# Substitutions in a minibinder against an HD/PDEase domain-containing protein

The target is an HD/PDEase domain-containing protein from Betaproteobacteria.

Target sequence: MTQQQAIIQTVSGRYIDLYNPKPEDFCLEDIAHHLSHVCRFGGATWDFYSVAEHSMAVAFLLPARLSLAGLLHDASEAFLGDMVSTVKRTLPSYQYIEGVVQSAIYKQFDIDLSIEDAALVKHADLVVLATERAHLMPNDGIDWPMLQGIVPLDLDMHKPMLPHLAKQQFIRDARDYMTQQEALR

Starting binder sequence: DAEIATDGGEEVIRFRRRGRVISLRQVKALIGRVASEFLDDDDDLYDDLFDAALEFALRHPFRDWKDLVRQLRRFARRAARRLRRERRRRGRR

The predicted pose of the binder on its target:
């Protein structure tokens, strides 16, 4: 018998069991609000830089048909927070919860990625990561193996978006991309 | 003298004189980032600035993406200051 184990309250007042999430548990307001308040890199950037802003940059790089998928690719972090990947790899139960939450969110927004499209999203994510390192973090010249062969965007990120402005833009982008996804069906 | 058209199922901005075509989605994303550079966290002028910047982008041709970014930043800085002055004169919050 499965026991409820990970209930949280969201900014809209919803209660979500993150161990047993359902697609209808997730709404754009909660995702946008929470992601705009979650820092990247555990806060190891010169100024606050949100997962919401990261997600918008990833969506920017993708073909229009994948823009919503890119915008929501880290949406589970709205509920689980930022976990550095080196630590996450050592925590199978965290990976499980992250996976079921992300899948439920994608289902809520009618996103079902082929293996090929998931690879495009992953590549865009790495290009943004290289760009973030170039502009937002100390750069000591040490090669990061995950970035080998990845060219940063020619995009100036020197002034990250403040939280409520990132939220406003995230919601605007999401609404546009949802409309576009429906039109492309 | 620009128009919004559809190209391959995506909305694009097309300038008649130059024939340049750019993604409306990408221009809107750029505008949102640029507008945020000139607003405070408690500033509720975002939608006004966004709409003004989009109108500017549709009326002013540009040579390339870097030129568009430069023009939008210049415009947004001046427009944000103007919108703040107008709000203060009206005494609105």
């Amino acid at each position: 018998m499965t026991q409820q184990q990970a209930i949280i309250q969201t900014v809209s007042g919803r209660y979500i069991d993150l161990y047993n999430p359902k697609p209808e548990d997730f709404c754009l307001e909660d995702i946008a609000h929470h992601l705009s308040h979650v820092c990247r890199f555990g806060g190891a950037t010169w100024d606050f830089y949100s997962v919401a802003e990261h997600s918008m940059a990833v969506a920017f790089l993708l073909p229009a048909r994948l823009s919503l998928a890119g915008l929501l690719h880290d949406a589970s972090e709205a509920f689980l927070g930022d976990m550095v990947s080196t630590v996450k790899r050592t925590l199978p139960s965290y990976q499980y919860i992250e996976g079921v939450v992300q899948s439920a969110i994608y289902k809520q927004f009618d996103i079902d990625l082929s293996i090929e499209d998931a690879a495009l999203v992953k590549h865009a994510d790495l290009v943004v990561l290289a760009t973030e390192r170039a502009h937002l973090m100390p750069n000591d010249g040490i090669d990061w193996p995950m970035l080998q062969g990845i060219v940063p965007l020619d995009l100036d990120m020197h002034k990250p978006m403040l939280p409520h402005l990132a939220k406003q833009q995230f919601i605007r982008d999401a609404r546009d991309y949802m409309t576009q996804q429906e039109a492309l069906r | 003298d620009a128009e919004i058209a559809t190209d391959g199922g995506e909305e694009v901005i097309r300038f008649r004189r130059r024939g340049r075509v750019i993604s409306l989605r990408q221009v809107k994303a750029l505008i949102g980032r640029v507008a945020s550079e000139f607003l405070d966290d408690d500033d509720d002028l975002y939608d006004d600035l966004f709409d003004a910047a989009l109108e500017f982008a549709l009326r002013h041709p540009f040579r390339d993406w870097k030129d568009l970014v430069r023009q939008l930043r210049r415009f947004a800085r001046r427009a944000a200051r103007r919108l703040r002055r107008e709000r203060r004169r009206r005494g609105r919050r």

All structures and binding effects described here are computed rather than measured.

## R to L at position 73

Per the prediction, R to L at position 73 appears to compromise binding severely. In binder helix 3, arginine only grazes target D156 and H158, and leucine only grazes L155. The binder shifts, however: its E37 loses a backbone hydrogen bond to target K159, and its Y46 leaves target L165 and Q168. These distant losses may explain the cost.

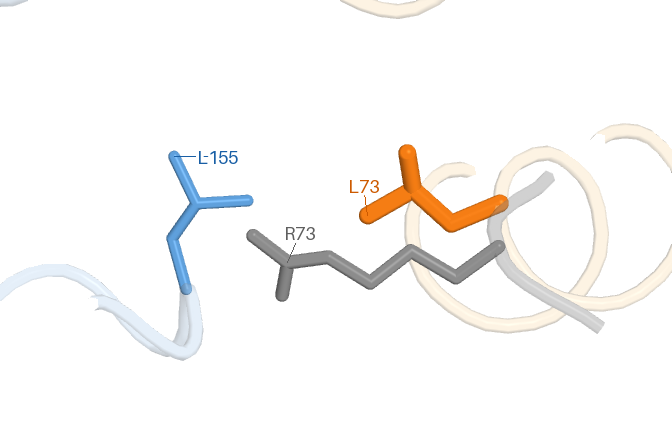
R to L at position 73 near target L155, with the old binder overlaid on the new pose, the old side chain gray, the new orange and the target blue. Throughout, dashed lines are the polar contacts of just the one model drawn; the discussion ignores those that don't recur across predictions.

## E to I at position 10

According to the prediction, the candidate with E to I at position 10 binds worse than the parent sequence. Glutamate in binder strand 2 rests against target A64, which isoleucine scarcely reaches. Reach may matter more here than hydrophobicity.

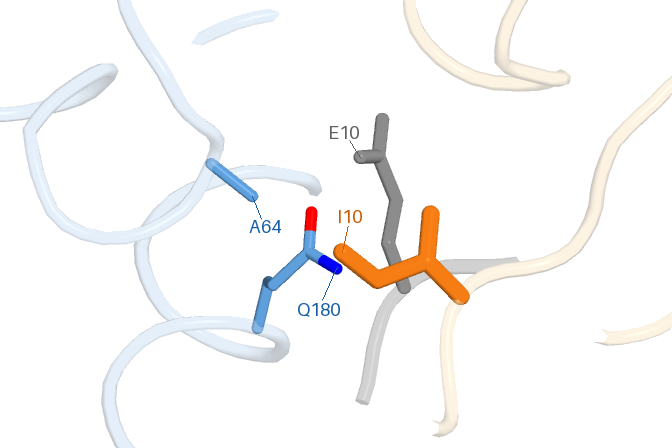
E to I at position 10, with target A64 and Q180.

## R to N at position 33

With R to N at position 33, the binder is expected to bind far less strongly. Arginine in helix 1 lies against target E53 and forms a salt bridge with it. Asparagine makes only glancing contact with target E53 and M161, so this short, polar side chain probably leaves the site underfilled.

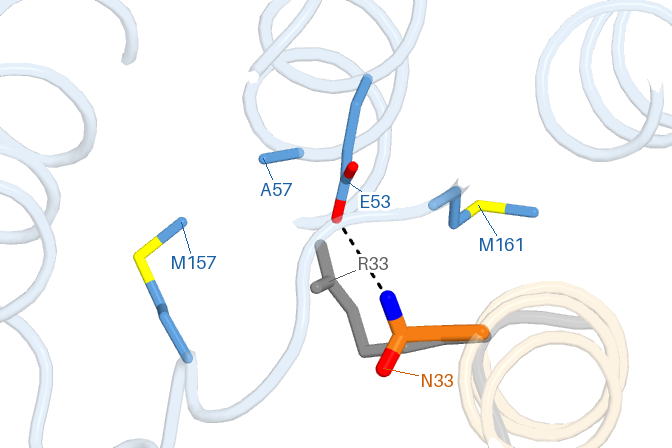
R to N at position 33, with target E53, M157 and M161.

## R to P at position 33

In the calculation, R to P at position 33 appears to weaken binding. Proline gives up the salt bridge to target E53 and settles against H158 and M161 as the binder shifts. Lacking a backbone NH, it may also strain helix 1, though its nonpolar contacts could explain why it costs less than asparagine.

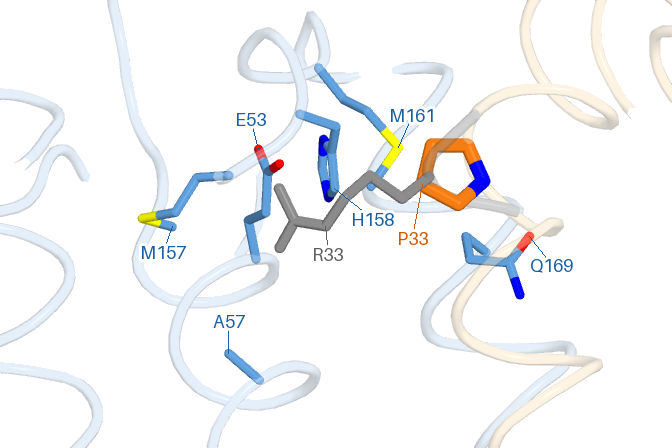
R to P at position 33, with target E53, H158 and M161.

## Y to F at position 46

The candidate with Y to F at position 46 is predicted to bind better than the parent sequence. Either ring, projecting from helix 2, lies against target L165, Q168 and Q169. Tyrosine's hydrogen bond to Q169 is lost, but the backbone of binder K28 now bonds to that residue. Binder R33 also gains a hydrogen bond to the target D156 backbone, and binder L39 meets target L165. The hydroxyl, which is costly to strip of water, seems dispensable. This candidate becomes the parent sequence.

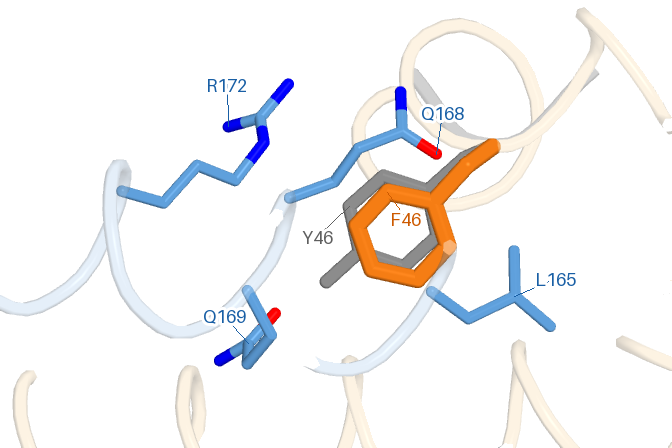
Y to F at position 46, with target L165, Q168 and Q169.

## R to F at position 25

Given R to F at position 25, the binder is expected to bind about as strongly. Arginine in helix 1 hydrogen-bonds to the backbone of target A59 and L62 and touches S67 and Y177. Phenylalanine instead lies against target A64, D176, Y177 and Q180, and this packing plausibly offsets the lost bonds. The parent sequence keeps R25.

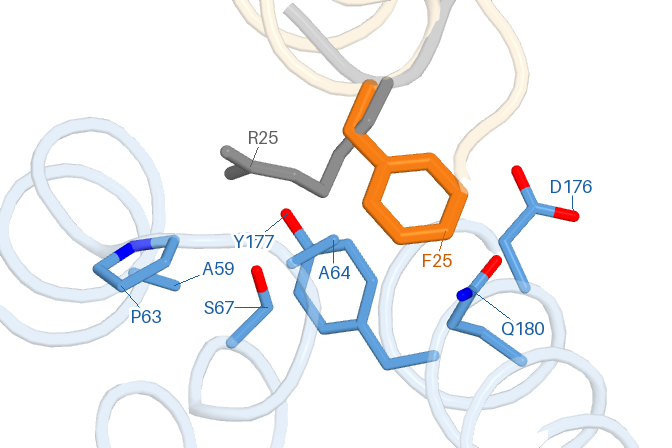
R to F at position 25, with target A59, A64, D176, Y177 and Q180.

## E to S at position 10

As modelled, E to S at position 10 appears to compromise binding. Serine merely brushes target A64 and Q180. Like isoleucine, it loosens glutamate's contact with A64, suggesting that this small contact is useful, although the lost charge could also matter.

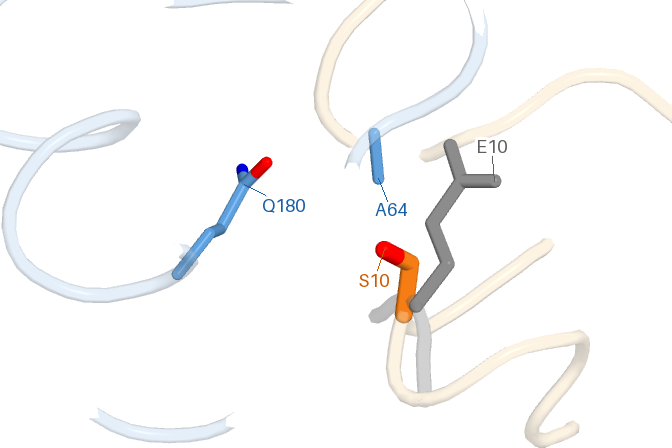
E to S at position 10, with target A64 and Q180.

## S to V at position 36

According to the prediction, the candidate with S to V at position 36 binds far worse than the parent sequence. Serine in helix 1 nestles against target M161 and L165. Valine keeps these contacts and adds a backbone hydrogen bond to target K159, so the contacts do not explain the loss. Its branched side chain may fit poorly in a tight space.

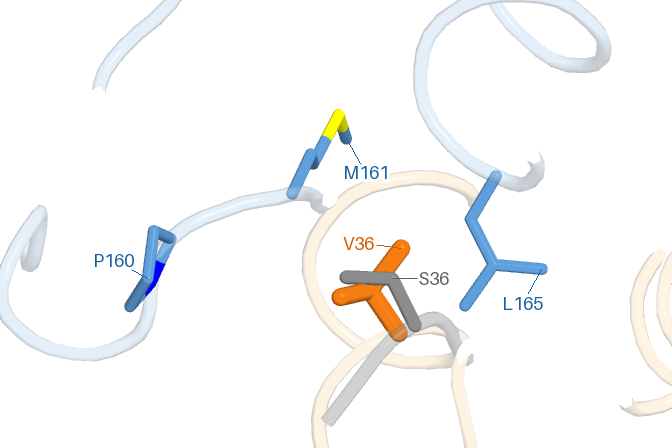
S to V at position 36, with target P160, M161 and L165.

## D to E at position 41

If the binder carries D to E at position 41, it is predicted to bind about as strongly. In the current parent sequence this loop residue only skims target L162 and H164, as does the longer glutamate. Binder R33 loses its hydrogen bond to target D156 without evident cost. The substitution is not carried forward.

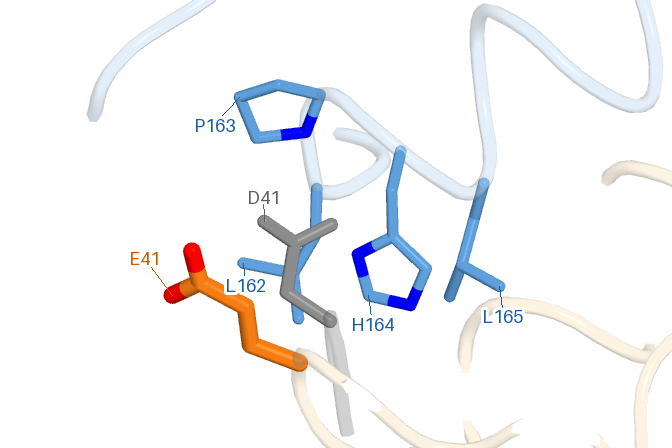
D to E at position 41, with target L162 and H164.

## S to D at position 36

Per the calculation, S to D at position 36 appears to weaken binding greatly. The binder cannot be placed reliably, so no new contacts can be assigned. A likely cause is the cost of burying a charge where serine meets the nonpolar target residues M161 and L165.

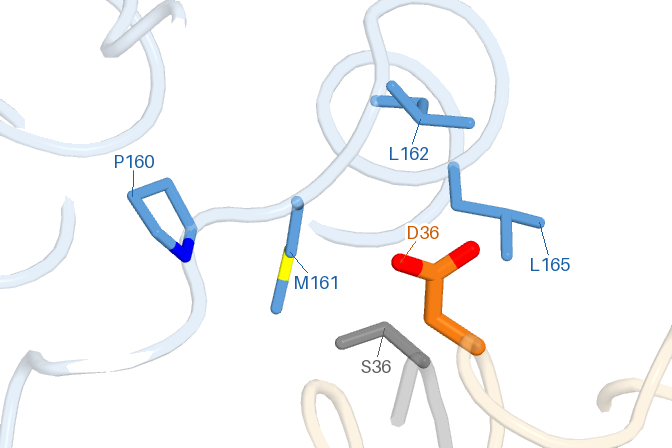
S to D at position 36, with target M161 and L165.

## W to R at position 65

The candidate with W to R at position 65 is computed to bind better than the parent sequence. Arginine in helix 3 preserves tryptophan's contact with target F60 and adds a hydrogen bond to the target D154 backbone. Its long stem and polar tip seem suited to doing both jobs. Binder L30 also gains contact with target F60, and binder R33 with target L155. This substitution joins F46 in the parent sequence.

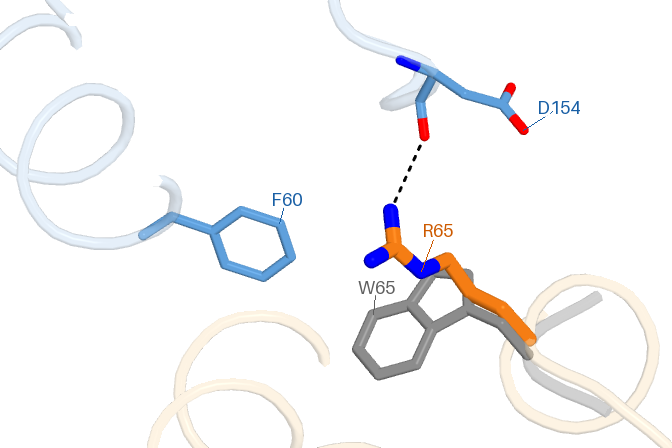
W to R at position 65, with target F60 and D154.

## R to K at position 25

With R to K at position 25, the binder is expected to bind about as strongly as before. Lysine keeps the hydrogen bonds to the backbone of target A59 and L62 and the contact with Y177, while bonding to S67 and touching F60. One long, basic donor apparently stands in for another. The parent sequence is unchanged.

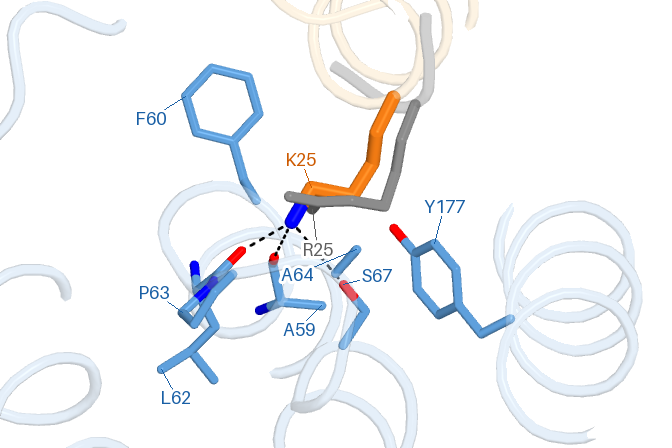
R to K at position 25, with target A59, L62, S67 and Y177.

## R to W at position 33

In the prediction, R to W at position 33 appears to be neutral. Tryptophan exchanges arginine's salt bridge to target E53, hydrogen bond to D156 and contacts with L155 and M157 for packing against M161. Binder R65 also loses contact with target F60. Read alongside asparagine and proline, which were tried in an earlier parent sequence, this suggests that bulk can compensate for charge. R33 is retained.

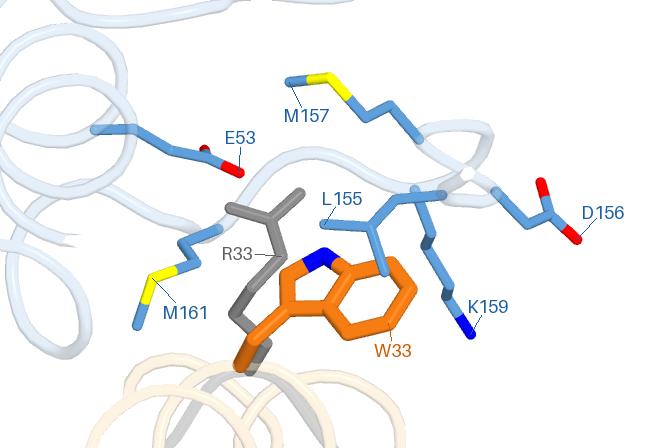
R to W at position 33, with target E53, L155, D156, M157 and M161.

## D to I at position 40

The candidate with D to I at position 40 is predicted to bind worse than the parent sequence. The loop aspartate lightly touches target L162 and L165, whereas isoleucine makes a backbone hydrogen bond to target H164. Binder E10, L39 and F46, however, lose contact with target A64, L165 and Q169, respectively, which may outweigh the gain.

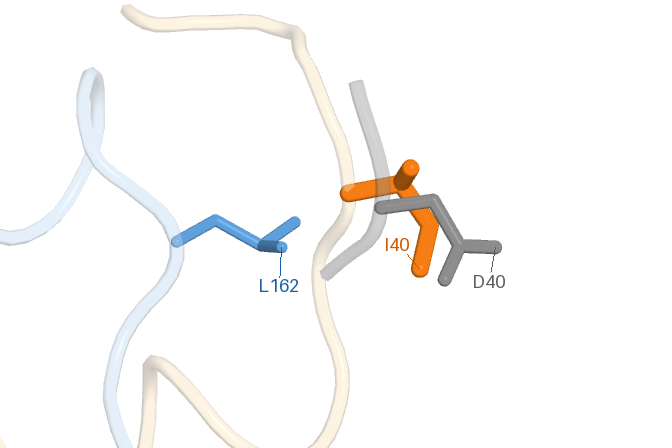
D to I at position 40, with target L162.

## S to F at position 36

If the binder carries S to F at position 36, it is expected to bind far less strongly. The ring extends beyond target M161 and L165 to K159 and P160. Meanwhile, binder E37 parts from target K159, and binder R65 loses its bond to target D154. The added bulk probably disturbs the surrounding fit.

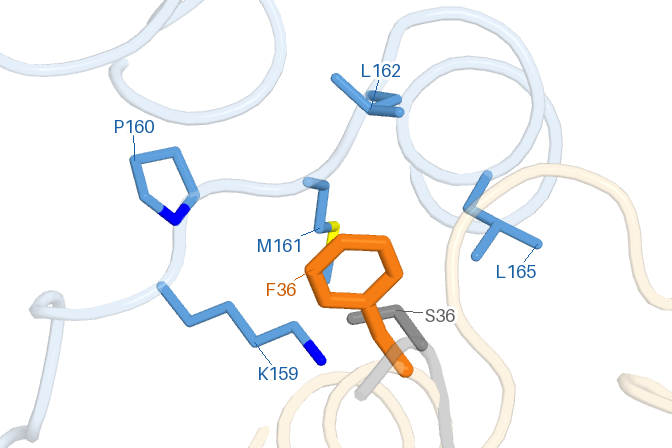
S to F at position 36, with target K159, P160, M161 and L165.

## S to E at position 36

As computed, S to E at position 36 appears to compromise binding severely. As with aspartate, no dependable bound arrangement emerges. Glutamate brings both charge and bulk to serine's place beside target M161 and L165, and either could be responsible.

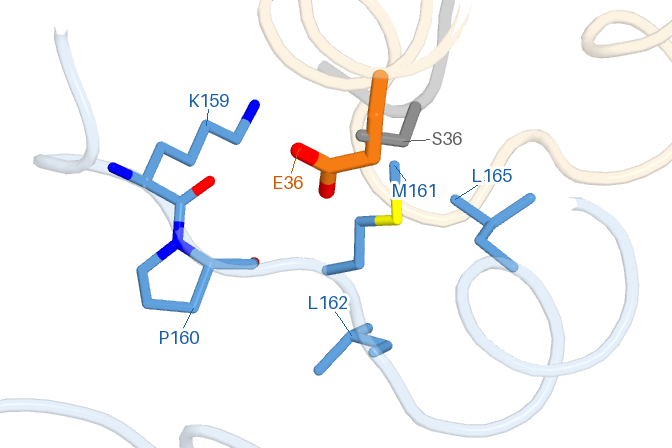
S to E at position 36, with target K159, M161 and L165.

## What the target asks of a binder

The best design combines Y to F at position 46 with W to R at position 65. It is predicted to bind far better than the starting sequence, and its interface is modelled with confidence.

Final binder sequence: DAEIATDGGEEVIRFRRRGRVISLRQVKALIGRVASEFLDDDDDLFDDLFDAALEFALRHPFRDRKDLVRQLRRFARRAARRLRRERRRRGRR

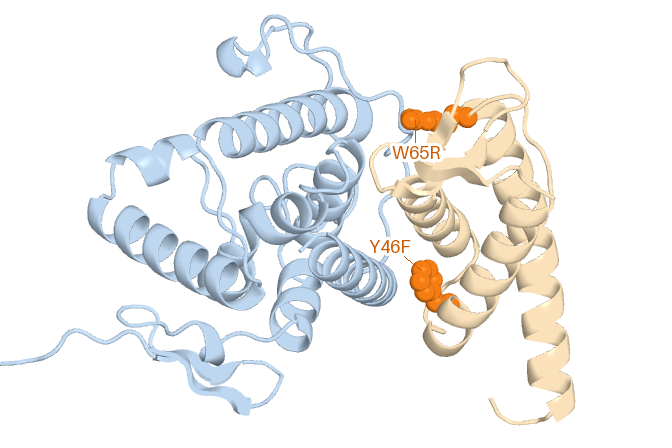
The final complex, with the target pale blue, the binder pale orange and the side chains that differ from the start as orange spheres.

The predictions favor an interface built around binder helix 1. Serine is preferred at position 36, against target M161 and L165, probably because it is small and uncharged. Position 33 seems to need a large side chain, either arginine reaching target E53 or tryptophan against target M161. Position 25, near target Y177, accepts arginine, lysine or phenylalanine.

Beyond this helix, the predictions favor phenylalanine over tyrosine at position 46, against target L165, Q168 and Q169, and arginine over tryptophan at position 65, spanning target F60 and D154. Glutamate is preferred at position 10, and either acidic residue serves at position 41. Binder Q26, A29 and L30 also contact target F60, while binder D47, F50 and D51 engage target R172, but these positions remain untested.

The predictions argue most strongly against branched, bulky or acidic residues at position 36 and asparagine at position 33. They also disfavor proline at 33, isoleucine or serine at 10, and isoleucine at 40. Even a position with little direct contact calls for care, since leucine at 73 shifts the whole binder and sharply lowers its predicted binding.